The target was a transcriptional regulator of the AsnC family. Its site was one face of a beta sheet and an adjoining loop, and the binder was a nanobody. All structures and binding effects here were model predictions, and experiments might show something different.

The target sequence was: MVVAYVMVKAASGDADRIREAIRDLDGVAEAHIVAGDMDFVVKVDVADPTDVKRVAADGVQAISGVEDTQTYIAMG

The starting nanobody was: QLQLVESGGGLVQAGGSMRLSCAASGTSDILYMGWHRQAPGKQRELVAKIFADETRYDDSVKGRFTISRDNTKNTVYLQMNSLKVEDTAVYYCAAILLEDLGKEYWGQGTQVTVSS

Co-folded model of the target and the binder:
């Protein structure tokens, strides 16, 4: 199993909608709103490192209002 | 538990430089550290952050401010150059731990005042 952490920046707007949309993606274990600029921290738990890109780039980045993501793949 | 202590704030003239420090005390693995600021009457805004080994900056400070991390990973710095009156704010350090992503840790804030 591969664990990754994704920091998400969104435009101002409906943080609850974006968090729910993130939580609905296959491979997302946790999603939390962080204070400030509509940021989220997301824990991704998938079988294969290539699935991390699918979740972050194809999933999270595609949600309306998401501006940017940064991904850290845990090494353990 | 994690405690964040900011230091380095104070009064500086426009065009000047100042360096803020944020020391994290504790033994927890830190996923994220960043600087936010809040000017009177405004919402708190992100200034700069470091996530793993990647840095990001608000557009208003890009090219003037630099975030960096001590080799120990428990202290971050904000080097502020070419300061403007608009940079006047209370600056807060924030962190998120790997073991508890739902909890943000915040420092008490340090005042930065830029005079013309």

Numbering ran sequentially along each chain, with no antibody scheme. Mutated residues always belonged to the binder, and the residues they touched to the target. Each candidate was made from the best design so far, the template.

We began with glycine in place of Ala52, which lay in CDR2 against target Tyr72, and isoleucine in place of Leu101, which lay in CDR3 against Tyr5, Val41 and Lys43. Predicted binding went up, and this became the template. Gly52 only grazed Tyr72, while Ile101 added Glu30 and His32 to its partners, perhaps fitting the sheet more closely.

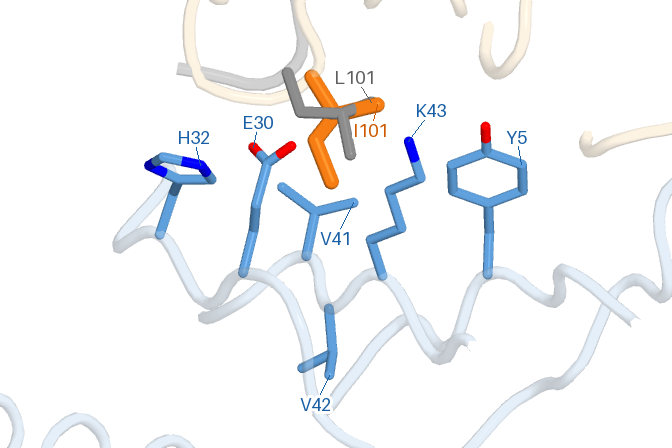
Isoleucine (orange) in place of Leu101 (gray), with target Tyr5, Glu30, His32, Val41 and Lys43 (blue). Dashes in these pictures mark polar contacts in a single prediction; the text follows the consensus of the predictions, so the two can differ.

Next came methionine in place of Phe51, which spanned Tyr5, Met7, Gln70, Thr71 and Tyr72 from CDR2, and phenylalanine in place of Leu98, which met Tyr5 from CDR3. What this produced was weaker predicted binding. Phe98 gained Tyr72, but Met51 lost Tyr5, possibly the costlier change.

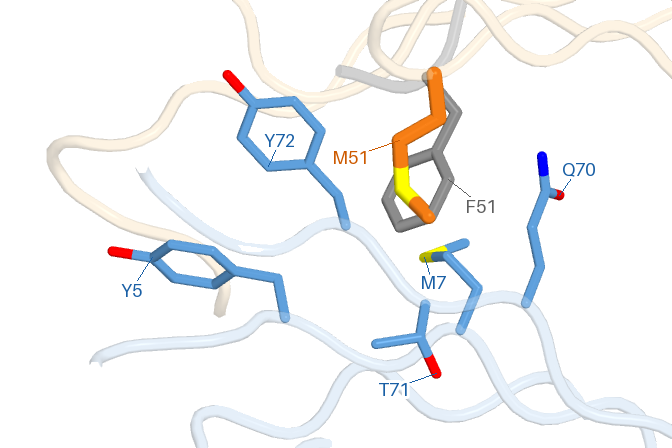
Methionine in place of Phe51, with target Tyr5, Met7 and Tyr72.

Another candidate put phenylalanine in place of Tyr32 (in CDR1, on Met7 and Asp37), leucine in place of Arg56 (in CDR2, on Gln70) and lysine in place of Glu104 (in CDR3, hydrogen-bonded to the backbone of Ala35 and Gly36). This sharply reduced modelled binding, leaving no reliable pose. One suspect was lysine, which cannot accept hydrogen bonds from backbone amides as glutamate does.

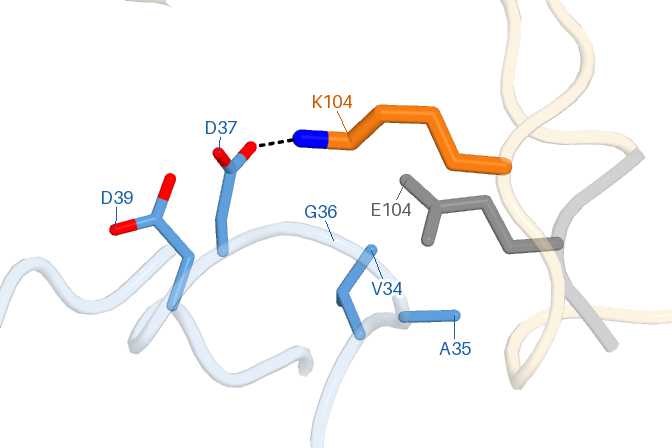
Lysine in place of Glu104, with target Val34, Ala35 and Gly36.

Phenylalanine in place of Leu98, on Tyr5, then came with two mutations lacking steady contacts: aspartate in place of Ser28 and asparagine in place of Lys103. The candidate outperformed the template in predicted binding and replaced it. Only Phe98 engaged the target, meeting Tyr5 and Tyr72, so aromatic packing was the likeliest contributor.

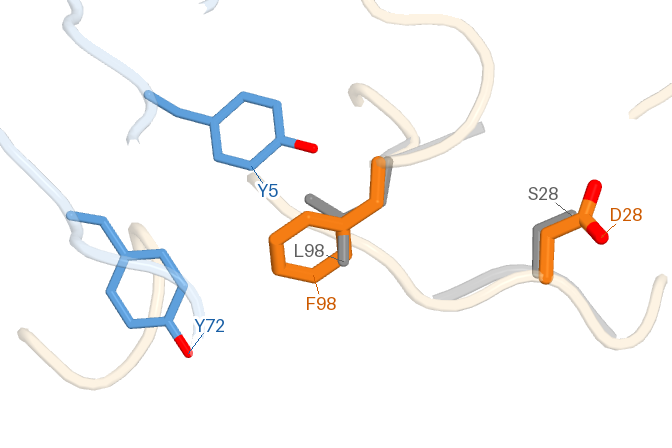
Phenylalanine in place of Leu98 and aspartate in place of Ser28, with target Tyr5 and Tyr72.

Then came glycine in place of Lys49 (in CDR2, salt-bridged to Asp37 and hydrogen-bonded to Gln70), arginine in place of Ile96 (in CDR3, grazing Met7 and Val34) and valine in place of Ile101 (on the patch around Val41). Computed binding fell steeply, and the pose shifted. Arg96 reached Val41, but Gly49 held nothing and Val101 kept only Tyr5 and Val41, suggesting that the shorter side chains gave up useful reach.

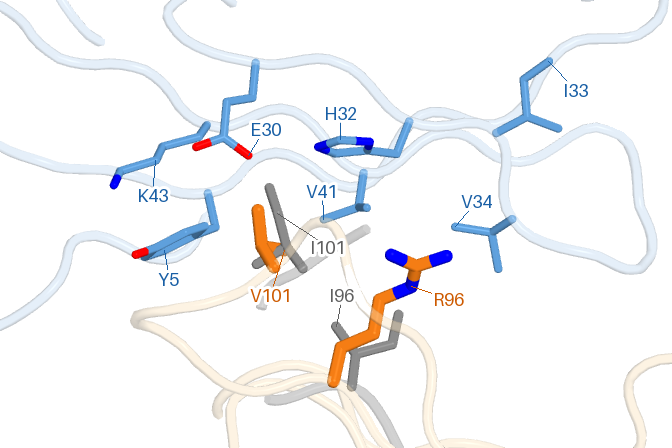
Valine in place of Ile101 and arginine in place of Ile96, with target Tyr5, Val34 and Val41.

The next candidate had valine in place of Leu31 (in CDR1, on Tyr5), phenylalanine in place of Tyr32 (skimming Met7 and Asp37) and valine in place of Phe98 (on Tyr5 and Tyr72). The result was far weaker predicted binding. The model could not place the binder confidently; perhaps the valines were too short to cover Tyr5.

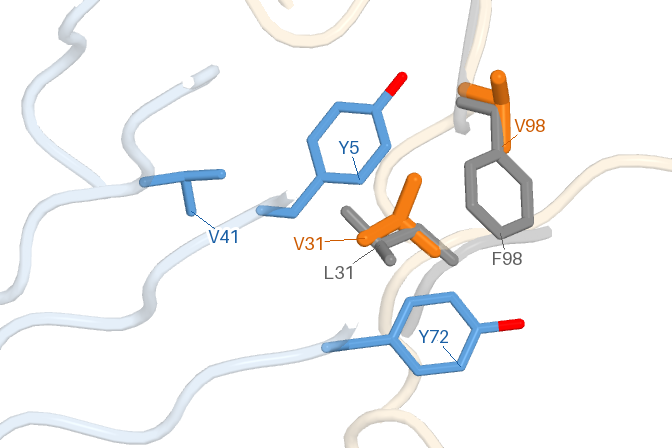
Valine in place of both Phe98 and Leu31, with target Tyr5, Val41 and Tyr72.

Within CDR3 came phenylalanine in place of Ile96 (grazing Met7 and Val34), lysine in place of Ile101 (on the Val41 patch) and serine in place of Gly102 (brushing His32). These greatly reduced expected binding. No dependable pose emerged, though crowding and a positive charge beside target Lys43 were plausible causes.

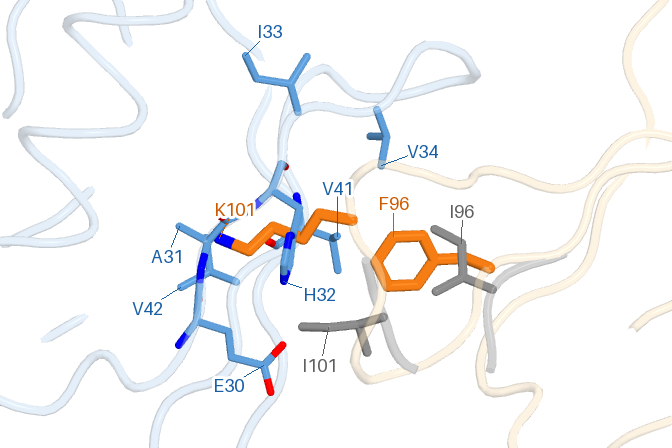
Lysine in place of Ile101 and phenylalanine in place of Ile96, laid onto the template's pose, with target His32, Val34 and Val41.

In CDR2, serine in place of Lys49, the partner of Asp37 and Gln70, accompanied tyrosine in place of Asp53, which grazed Tyr72. Predicted binding fell short of the template's. Tyr53 still only grazed Tyr72 and Ser49 made no lasting contact, so the lysine's polar bonds were probably missed.

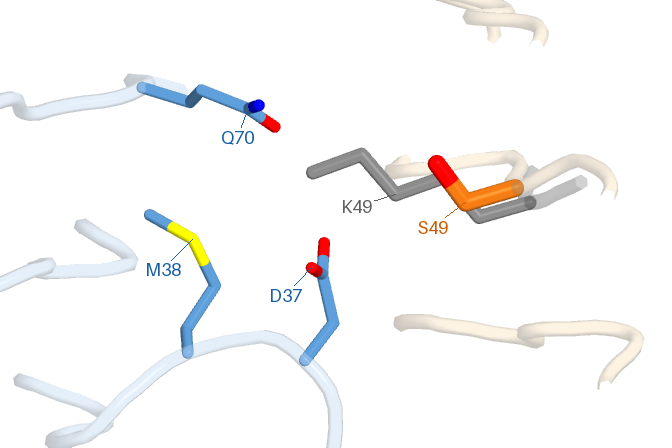
Serine in place of Lys49, with target Asp37, Met38 and Gln70.

Starting residues then returned: alanine in place of Gly52 (grazing Tyr72), leucine in place of Phe98 (on Tyr5 and Tyr72) and leucine in place of Ile101 (on the Val41 patch). Modelled binding dropped a long way. Ala52 regained Tyr72, but Leu98 lost it, and Leu101 lost Glu30 and His32. Binder Asp28 and Asn103 remained, so they seemed insufficient to explain the earlier gains.

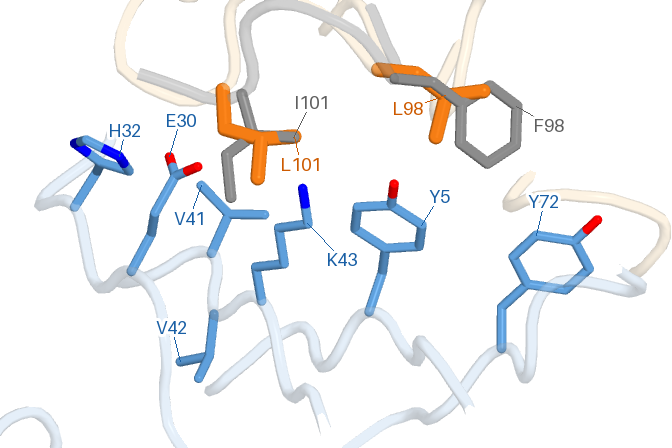
Leucine in place of both Ile101 and Phe98, with target Tyr5, Glu30, His32 and Tyr72.

Next were glutamate in place of Asp53 (brushing Tyr72), proline in place of Phe98 (on both target tyrosines) and leucine in place of Ile101 (on the Val41 patch). They produced weaker predicted binding. Glu53 had no steady partner, Pro98 lost Tyr72 and Leu101 lost Glu30, again suggesting value in a ring at position 98.

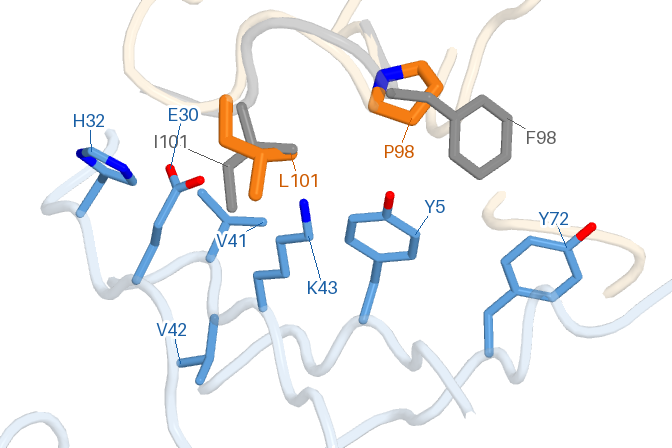
Leucine in place of Ile101 and proline in place of Phe98, with target Tyr5, Val41 and Tyr72.

Leucine then went in place of both Phe51, which bridged from Tyr5 to Tyr72, and Arg56, which rested on Gln70. This cut computed binding severely. Leu51 kept only Met7 and Gln70, and Leu56 scarcely reached Gln70, so leucine apparently covered too little of the sheet.

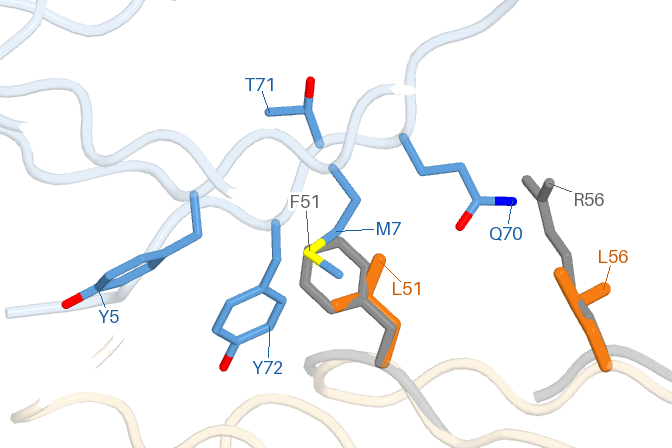
Leucine in place of both Phe51 and Arg56, with target Met7, Gln70 and Tyr72.

Serine in place of Leu31, on Tyr5, was paired with arginine in place of Glu104, which bonded to the target loop's backbone. The candidate greatly underperformed the template in predicted binding, with no trustworthy pose. Lost hydrophobic cover, reversed charge or both could have been responsible.

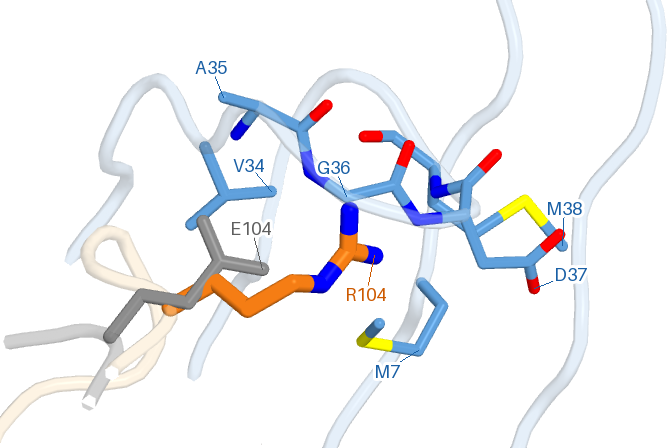
Arginine in place of Glu104, laid onto the template's pose, with target Val34, Ala35 and Gly36.

With arginine in place of Tyr32 (skimming Met7 and Asp37) and tyrosine in place of Phe98 (on Tyr5 and Tyr72), expected binding went far down. The pose was too uncertain to explain why, although a charge beside hydrophobic Met7 may have been costly.

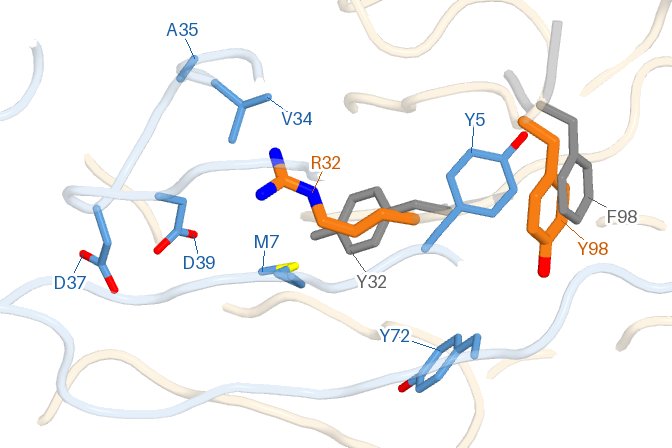
Tyrosine in place of Phe98 and arginine in place of Tyr32, with target Tyr5, Met7 and Tyr72.

Tyrosine in place of Phe98, on the same tyrosines, next joined tryptophan in place of Lys49, the partner of Asp37 and Gln70. The pair gave much weaker modelled binding and no settled pose. Tryptophan cannot form a salt bridge, and may also have been too bulky.

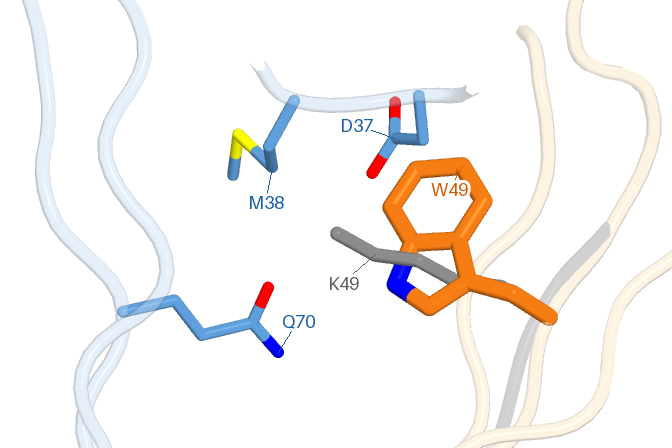
Tryptophan in place of Lys49, laid onto the template's pose, with target Asp37, Met38 and Gln70.

Then came tryptophan in place of Ile101, on the Val41 patch, and phenylalanine in place of Glu104, at the target loop. They reduced predicted binding drastically, and the placement was unreliable. Presumably the rings crowded the interface or the glutamate's hydrogen bonds were missed.

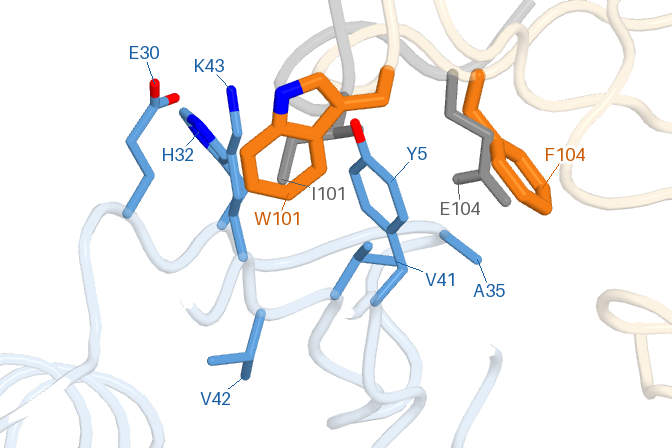
Tryptophan in place of Ile101 and phenylalanine in place of Glu104, with target His32, Ala35 and Val41.

Another candidate carried aspartate in place of Leu31 (on Tyr5), methionine in place of Phe51 (across Tyr5, Met7 and the Tyr72 strand) and glycine in place of Arg56 (on Gln70). Its computed binding trailed far behind the template's. Without a credible pose, charge beside Tyr5 and the missing arginine remained only suspects.

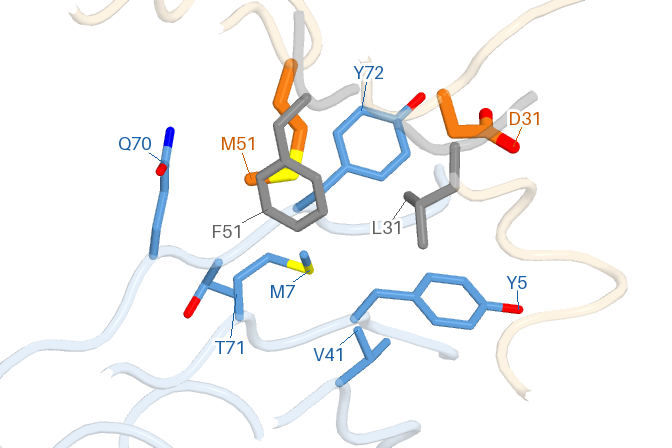
Methionine in place of Phe51 and aspartate in place of Leu31, with target Tyr5, Met7 and Tyr72.

Methionine in place of Phe51, on that same surface, also came with isoleucine in place of Tyr32, which skimmed Met7 and Asp37. Predicted binding went up, and this became the template. Ile32 settled on Met7, while Met51 exchanged Gln70 for Val6 and this time kept Tyr5. Binder Lys49 now met Met7 and formed a salt bridge with Asp39. The smaller residue at 32 may have let the flexible methionine fit, though neither mutation was tested alone.

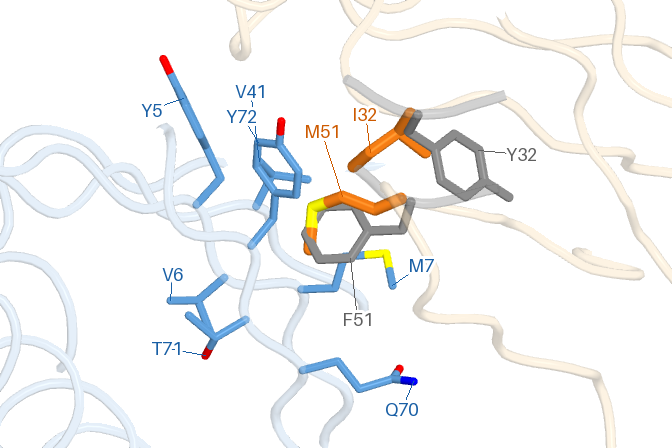
Methionine in place of Phe51 and isoleucine in place of Tyr32, with target Tyr5, Val6 and Met7.

Next came tyrosine in place of Ile32 (on Met7), isoleucine in place of Met51 (across the Tyr5 and Tyr72 strands) and glycine in place of Glu54 (in CDR2, hydrogen-bonded to Gln70). What followed was far weaker predicted binding. Tyr32 kept Met7, but Ile51 lost Tyr5, Val6 and Thr71. Hydrogen bonds to Gln70 and the bridge to Asp39 also vanished, so packing and polar losses probably combined.

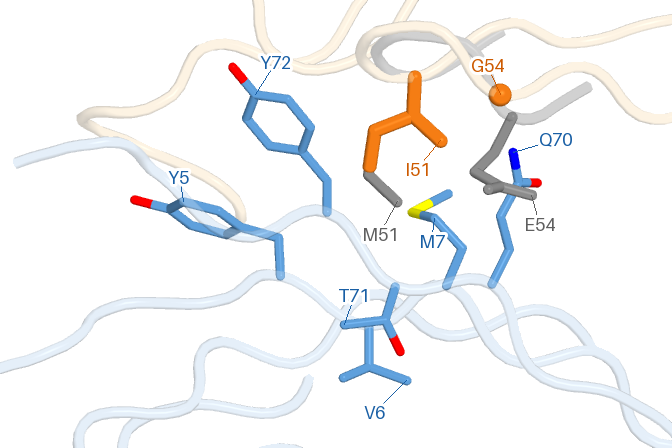
Isoleucine in place of Met51 and glycine in place of Glu54, with target Tyr5, Met7 and Gln70.

Tyrosine in place of Phe98 (on Tyr5 and Tyr72), with leucine in place of Ile101 (on the Val41 patch), did essentially nothing to modelled binding, and the template stayed. Tyr98 kept both tyrosines but lost a backbone hydrogen bond to Tyr5, and Leu101 lost only Lys43. This tolerance suggested that the earlier Tyr98 candidates had suffered mainly from their other mutations.

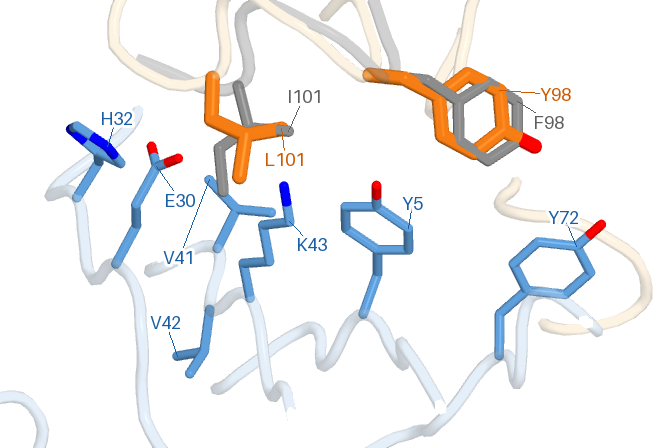
Leucine in place of Ile101 and tyrosine in place of Phe98, with target Tyr5, Lys43 and Tyr72.

The best design thus carried Asp28, Ile32, Met51, Gly52, Phe98, Ile101 and Asn103. It had a confidently modelled interface and was predicted to bind far better than the starting nanobody.

Its sequence was: QLQLVESGGGLVQAGGSMRLSCAASGTDDILIMGWHRQAPGKQRELVAKIMGDETRYDDSVKGRFTISRDNTKNTVYLQMNSLKVEDTAVYYCAAILFEDIGNEYWGQGTQVTVSS

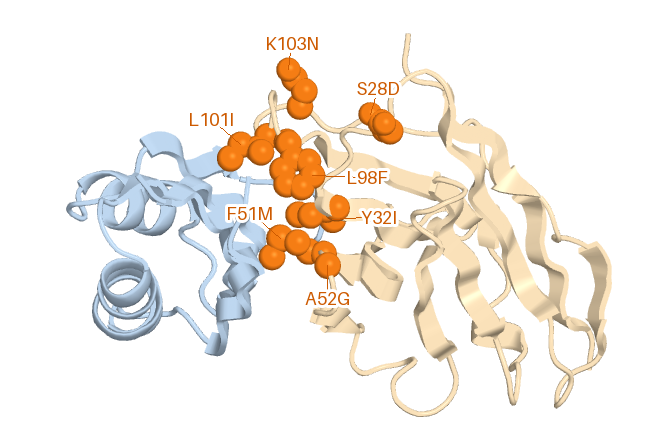
The final complex, with the target pale blue, the binder pale orange and the mutated side chains as orange spheres.

So what did this target want? The predictions favored hydrophobic cover over target Tyr5, Met7, Val41 and Tyr72. On the binder, that meant leucine at 31, isoleucine at 32 paired with methionine at 51, an aromatic ring at 98, and isoleucine at 101, where leucine was sometimes tolerated. Around that core they favored polar anchors: binder Lys49 by the target's aspartates, Glu54 and Arg56 by target Gln70, and Glu104 on the backbone at target Ala35. Because mutations always came in groups, the warnings were inferences, but the predictions argued against charged or very small residues in the core, bulky rings at 96 or 101, positive charge at 104, and removing those anchors.